# Side-chain preferences of a nanobody against an Hpt domain

The target is an Hpt domain-containing protein from Desulfobacterales.

Target sequence: MNFKEMGANLGLDEDEFRELVELFIMSVGAEIKKLQQGLTVADAEQVMQCAHAIKGAAGNLGIMDVSDSANTIENQATNKDLTHVAQVVETLKEQFAVVQASVSS

Starting nanobody, numbered sequentially rather than by an antibody scheme: QVQLVESGGGSVQPGESLRLSCQASGRIPSFSTMAWYRQAPGKQRELVARISRDGRTKYGDSAWGRFTISRDNTRNTVYLQMTSLNVEDTAVYYCNGRRLYITPNGIIADYWGRGTQVTVSS

Every structure and binding outcome described here is a computational prediction, not a measurement.

## The CDR3 tip and the target's acidic patch

The first mutant carries N105E/I107V in CDR3, and predicted binding goes up. Binder position 105 only grazes target N60 with either side chain. The shorter V107 stays against target L20, N60 and L61 but lets go of L10, while binder I108 picks up target L10 and binder L100 reaches target L12. The loop may settle more comfortably among these leucines, although neither mutation is tested alone. This mutant becomes the parent sequence.

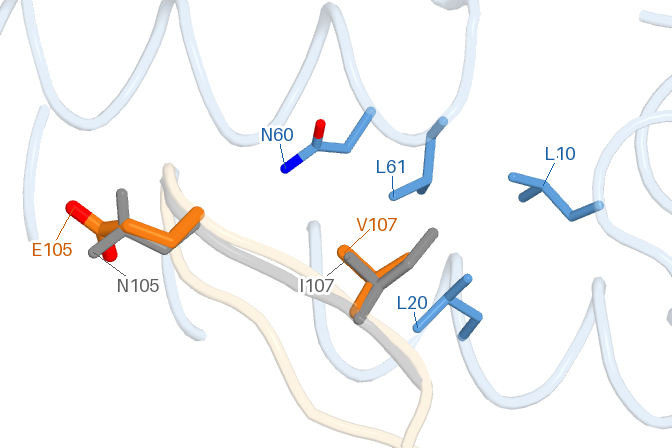
N105E/I107V beside target L10, L20, N60 and L61, with old side chains in gray, new ones in orange and target residues in blue. These views use one predicted model apiece and draw its polar contacts as dashes; the description keeps to bonds found in a majority of the models.

Once R53M/R56Y is introduced into CDR2, the modelled interaction weakens. In the parent sequence, R53 forms a salt bridge with target E19 and R56 with target D15. Methionine finds no lasting partner, and tyrosine merely brushes D15. Removing this much positive charge opposite an acidic surface is the likely cost, and the parent sequence is kept.

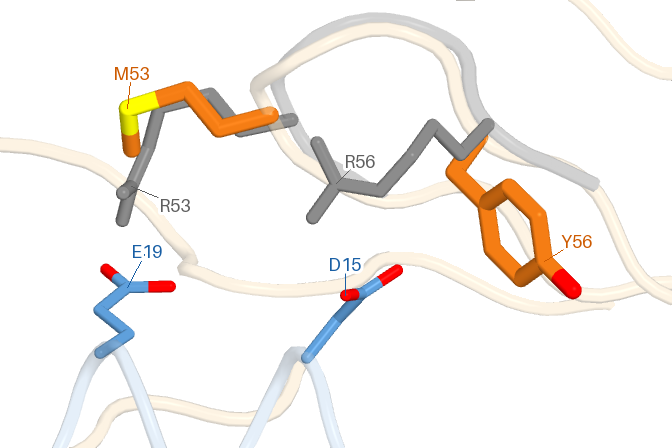
R53M/R56Y opposite target D15 and E19.

S32H/E105Y is expected to weaken binding. In CDR1, S32 hydrogen-bonds to target E19, whereas histidine rests against it without that bond. In CDR3, Y105 remains peripheral, skimming target H52 and N60. The lost hydrogen bond is a plausible explanation, but the effects cannot be separated, and neither mutation is retained.

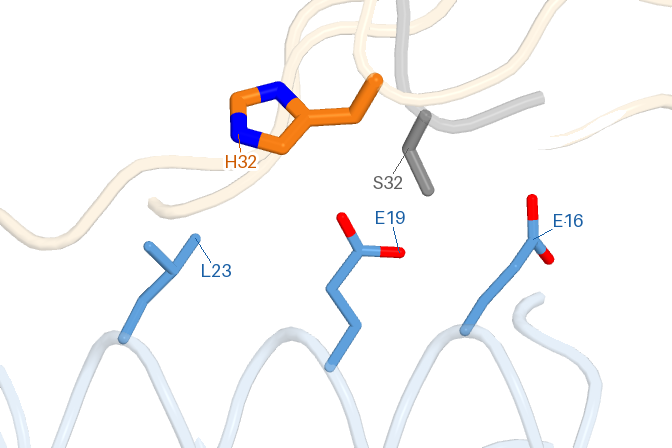
S32H with target E16, E19 and L23.

The R56K/I108V mutant, modelled in complex with the target, is seemingly a stronger binder. Lysine preserves the packing and salt bridge with target D15. In CDR3, V108 keeps target L12 and gives up target L10, which returns to binder V107. So modest a rearrangement does not clearly explain the gain. Both mutations enter the parent sequence.

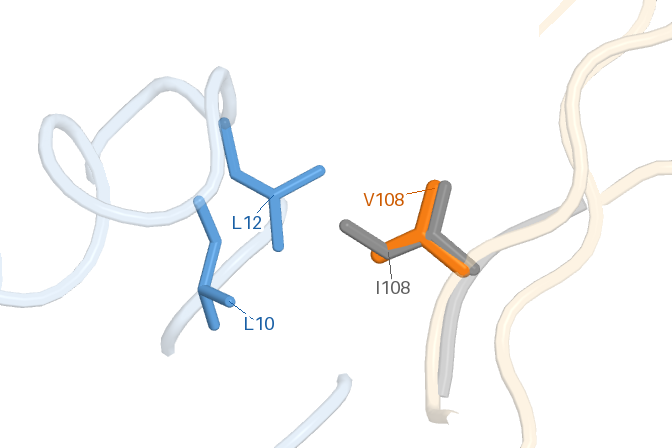
I108V next to target L10 and L12.

## CDR1 and CDR3 along the target's E16 helix

With L100Y/Y101A in CDR3, predicted binding drops sharply. Binder L100 normally lies among target L12, E16, E19 and L20, where it can meet both the leucines and the aliphatic stems of the glutamates, while binder Y101 has only a glancing contact with target L20. The mutant cannot be placed reliably on the target, so its contacts are unknown. Tyrosine may fit the leucine site poorly, or alanine may deprive the loop of support. The pair is discarded.

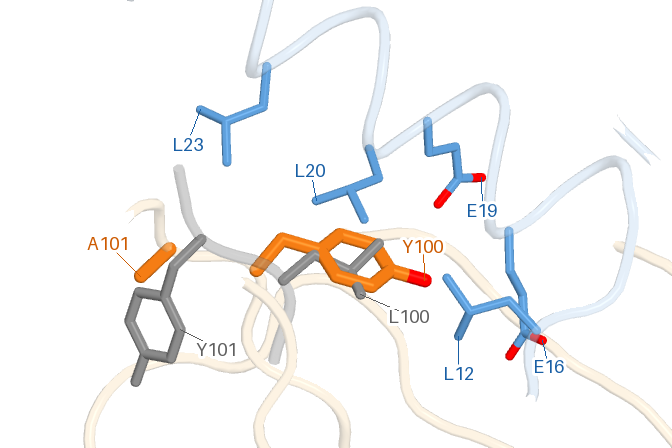
L100Y/Y101A with target L12, E16, E19, L20 and L23.

Once S32H/L100N is introduced, the predicted interaction weakens greatly, and no dependable binding geometry emerges. The mutations replace the serine that bonds to target E19 and put a polar amide where leucine met target L12 and L20. Burying an amide without hydrogen-bond partners is generally costly, though S32H may share the responsibility. The parent sequence stands.

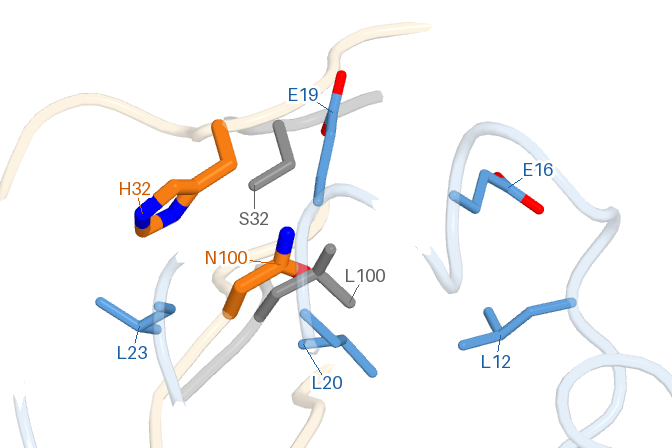
S32H/L100N near target L12, E16, E19 and L20.

S32Y/T103S is expected to improve binding substantially. Where serine bonded to target E19, Y32 hydrogen-bonds to target D15 and lies along D15, E16 and E19. Position 103 bonds to target N60 through its backbone, which serine does as threonine did, and binder V107 loses touch with target L10. Tyrosine's broad ring and distant hydroxyl, a combination that serine and histidine lack, offer the most visible explanation, but T103S may also contribute. Both are carried forward.

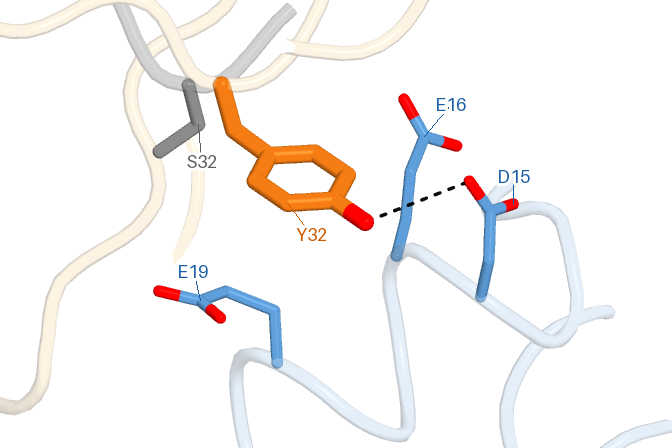
S32Y alongside target D15, E16 and E19.

## Arginines and aliphatic residues around the target's D13 loop

The R98N/L100N mutant appears, in the model, to be a far weaker binder. In the parent sequence, R98 of CDR3 hydrogen-bonds to the backbone of target G11, leans on L12 and forms a salt bridge with E16. Asparagine has neither that reach nor that charge, and at position 100 it also removes a nonpolar side chain. No credible complex is obtained, and the mutant is set aside.

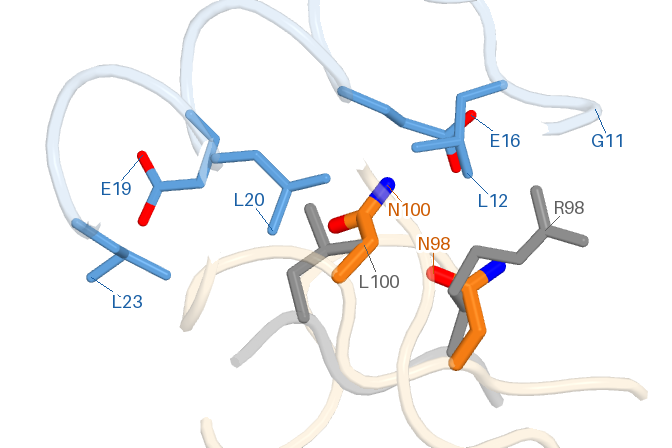
R98N/L100N laid onto the earlier design's pose, with target G11, L12, E16, E19 and L20.

For R50Y alone, predicted binding goes down. This CDR2 arginine lies against target D13 and forms salt bridges with D13 and D15, whereas tyrosine offers only a hydrogen bond to D13. Binder Y32 also loses its hold on target D15, and a salt bridge gained between binder K56 and D15 does not compensate. Position 50 seems to benefit from a positive charge near the aspartates, and arginine stays.

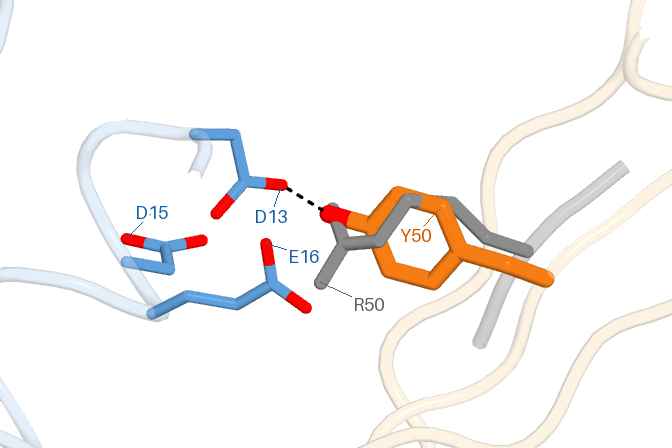
R50Y facing target D13, D15 and E16.

Once R98Y is introduced, the computed interaction weakens severely, leaving the nanobody without a well-defined placement. This single mutation isolates the importance of R98. Tyrosine is large and can donate a hydrogen bond, so bulk and polarity appear insufficient. The site probably favors a flexible, positive side chain that pairs with target E16 while reaching the G11 backbone. R98 is retained.

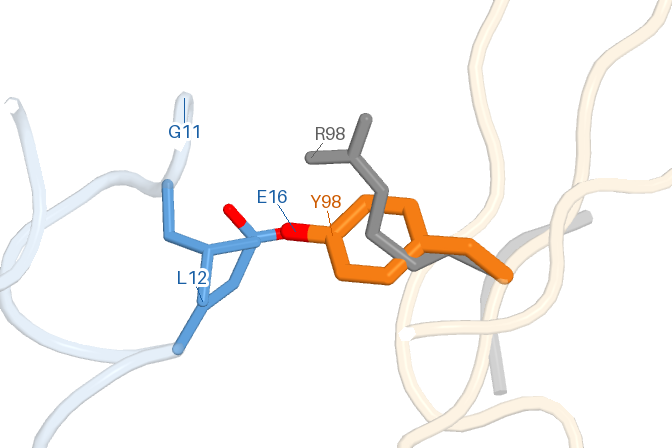
R98Y superimposed on the earlier design's pose, with target G11, L12 and E16.

R98S/L100V is expected to weaken binding greatly, and the bound arrangement is again uncertain. Serine cannot reproduce the salt bridge to target E16. Valine remains hydrophobic but is shorter than leucine and may not span the gap to target L20. Because replacing R98 can be so damaging by itself, this rejected mutant says little about valine.

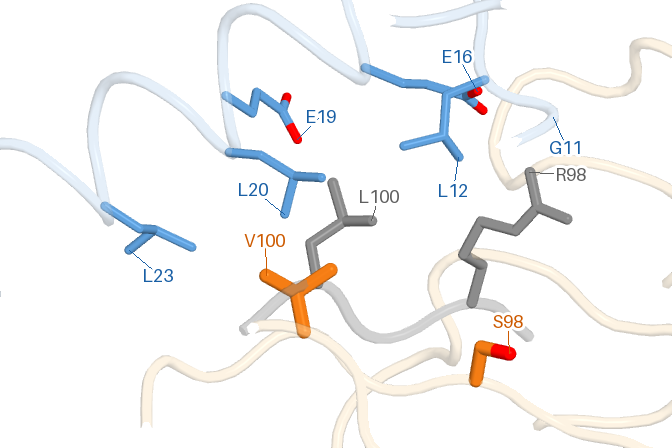
R98S/L100V with target G11, L12, E16, E19 and L20.

Modelled with the target, the L100F/S103T mutant looks like a much weaker binder. Phenylalanine touches the same target residues as leucine, namely L12, E16, E19 and L20, and T103 keeps the backbone bond to target N60. Binder Y32, however, loses its hydrogen bond to target D15. These contacts scarcely account for so large a decline. The ring may disturb its neighbours, or serine at 103 may matter more than its contacts suggest. Neither change is kept.

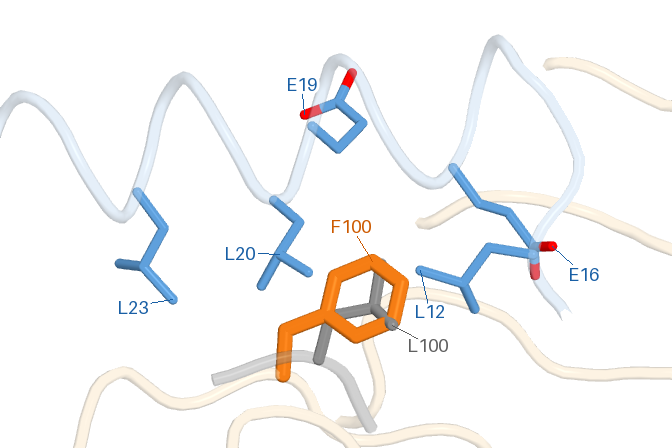
L100F among target L12, E16, E19, L20 and L23.

With L100M/I102D, predicted binding falls steeply. In the parent sequence, I102 occupies a largely hydrophobic patch formed by target L23, F24, S27 and L61. Aspartate would bring a negative charge into that patch, on a target face that is already acidic, which could explain why no stable placement is predicted. The methionine may add to the penalty, and the parent sequence is unchanged.

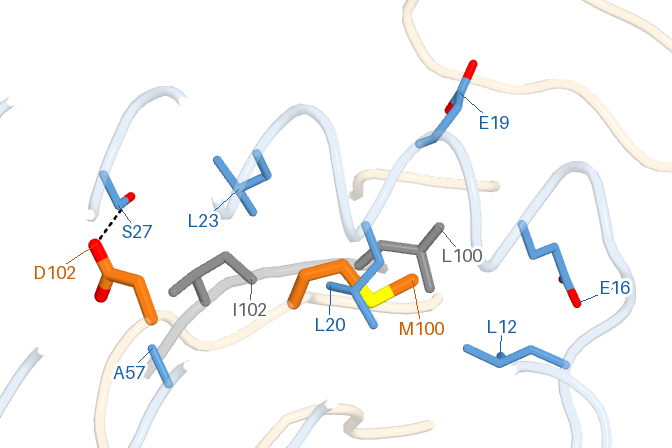
L100M/I102D with target residues including L20, L23, S27 and A57.

## The CDR2 edge and the flanks of CDR3

Once K56L is introduced, the modelled interaction strengthens. In the current parent sequence, K56 lies against target D15 without forming a salt bridge, and binder R50 supplies the charge pairing there. Leucine keeps the same contact, so the contacts alone do not explain the improvement. One possibility is that a nonpolar side chain provides this packing with a smaller cost in desolvation and flexibility. K56L joins the parent sequence.

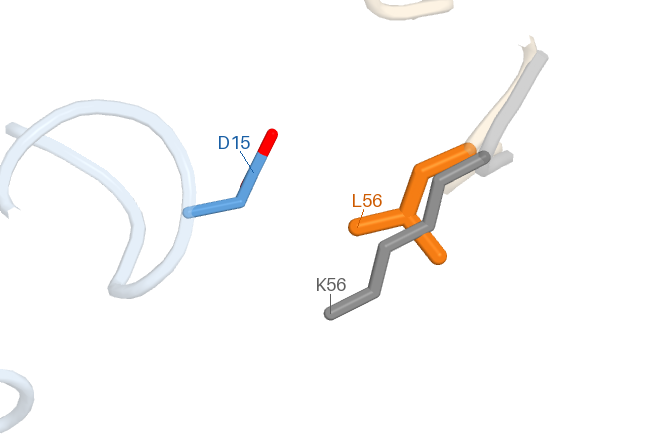
K56L beside target D15.

L100Y/G106I is expected to weaken binding markedly. Y100 retains target E19 and L20 but loses E16, while I106 reaches target L10, N60 and L61, where glycine only skirted N60. The rest of the interface shifts as well. Binder T33 gains a hydrogen bond to target E19, and the I102 backbone gains one to target N60, but binder Y32 leaves target D15 and E16, and binder D54 approaches the like charge of target E22. The new contacts apparently fail to offset this disruption, and the mutant is dropped.

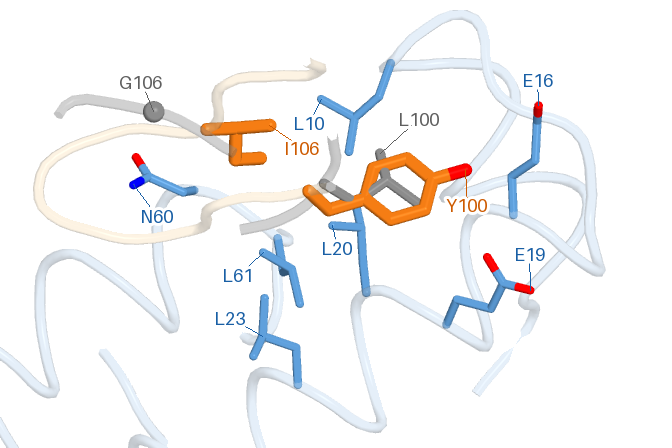
L100Y/G106I with target L10, E16, E19, L20, N60 and L61.

The R53N/L100M mutant is, by prediction, a far weaker binder. N53 has no persistent contact to replace the salt bridge with target E19, and M100 exchanges target E16 for L12. Binder R50, I102 and V107 gain some packing, yet CDR1 loses the hydrogen bonds from Y32 to target D15 and from T33 to target E16. Both lost charge and altered fit may contribute, so R53 and L100 remain.

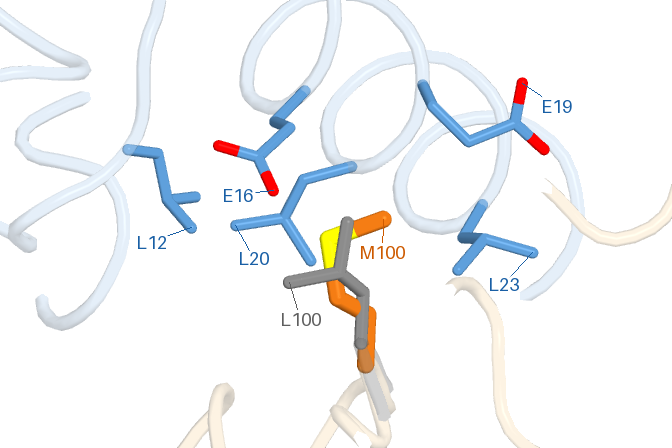
L100M amid target L12, E16, E19, L20 and L23.

In the case of S52R/Y101F, predicted binding goes down. R52 in CDR2 turns a faint contact with target D15 into a salt bridge, but binder Y32 and L56 stop packing against that aspartate, and binder T33 loses its bond to target E16. F101, like tyrosine, only skims target L20 and L23. The arginine may crowd a site that is already well occupied, although an effect of the missing hydroxyl cannot be excluded. The pair is not adopted.

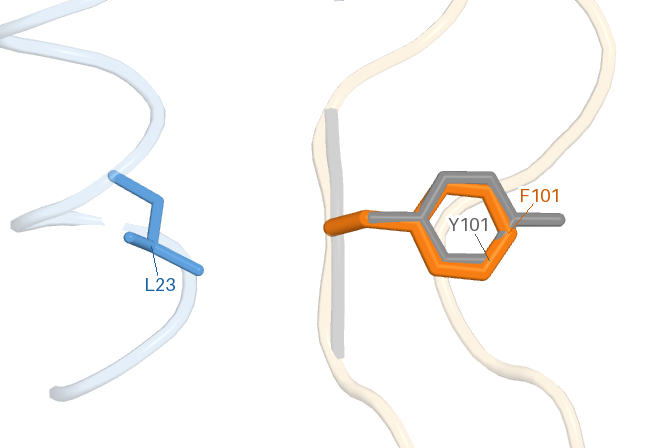
Y101F near target L23.

Once G106W/V107L is introduced, the predicted interaction weakens drastically, and the complex cannot be modelled with confidence. In the parent sequence, G106 sits at the fringe of target N60, and V107 fits against target L20 and L61. Enlarging both may overfill the space or alter the CDR3 turn. The smaller residues are kept.

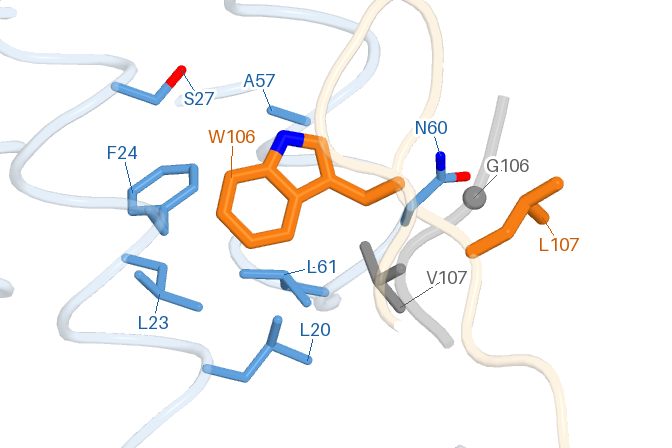
G106W/V107L with target residues including L20, F24, N60 and L61.

G106N is expected to weaken binding. Asparagine, like glycine, makes only marginal contact with target N60, so the contacts give no explanation. Glycine may allow a backbone shape or close approach that other residues hinder, which would also fit the mutants containing isoleucine or tryptophan here. The mutation is not carried forward.

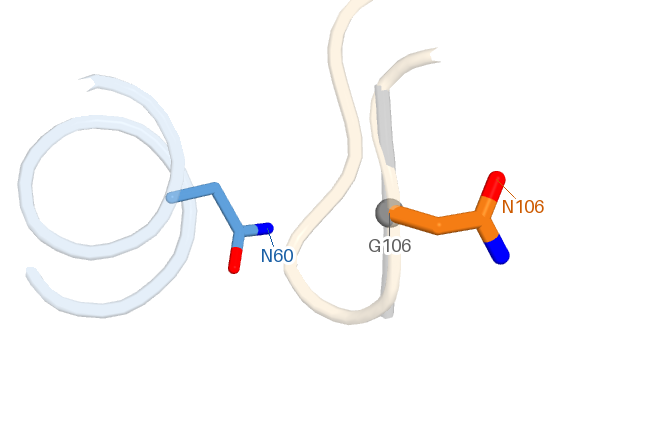
G106N adjacent to target N60.

## The assembled interface

The best design is the parent sequence established by K56L. It differs from the starting nanobody by S32Y/R56L/T103S/N105E/I107V/I108V, has a confidently modelled interface and is predicted to bind far better.

Final sequence: QVQLVESGGGSVQPGESLRLSCQASGRIPSFYTMAWYRQAPGKQRELVARISRDGLTKYGDSAWGRFTISRDNTRNTVYLQMTSLNVEDTAVYYCNGRRLYISPEGVVADYWGRGTQVTVSS

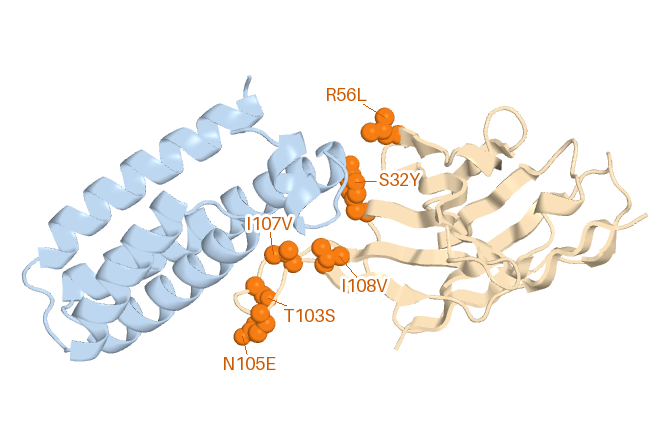
The final complex, with the target in pale blue, the binder in pale orange and the side chains that differ from the start as orange spheres.

The predictions favor a binder that meets the target's acidic stretch with well-placed positive charges. Binder R50 pairs with target D13 and D15, K58 with target D13, R53 with target E19 and R98 with target E16, and single mutations support R50 and especially R98. Around them, the favored design has a tyrosine at 32 lying along the acidic helix, a threonine at 33 bonding to target E16 and a leucine at 56 against target D15.

On the neighbouring hydrophobic surface, the predictions favor compact aliphatic side chains in CDR3: leucine at 100, isoleucine at 102 and valines at 107 and 108. The backbone at binder positions 103 and 104 bonds to target N60, and glycine is preferred at 106. The changes to avoid are removing the arginines at 50, 53 or 98, crowding target D15, placing a charge at 102 and adding bulk at 106. Every mutant that replaces L100 is also predicted to bind far more weakly, and although each carries a second mutation, leucine remains the best-supported choice there.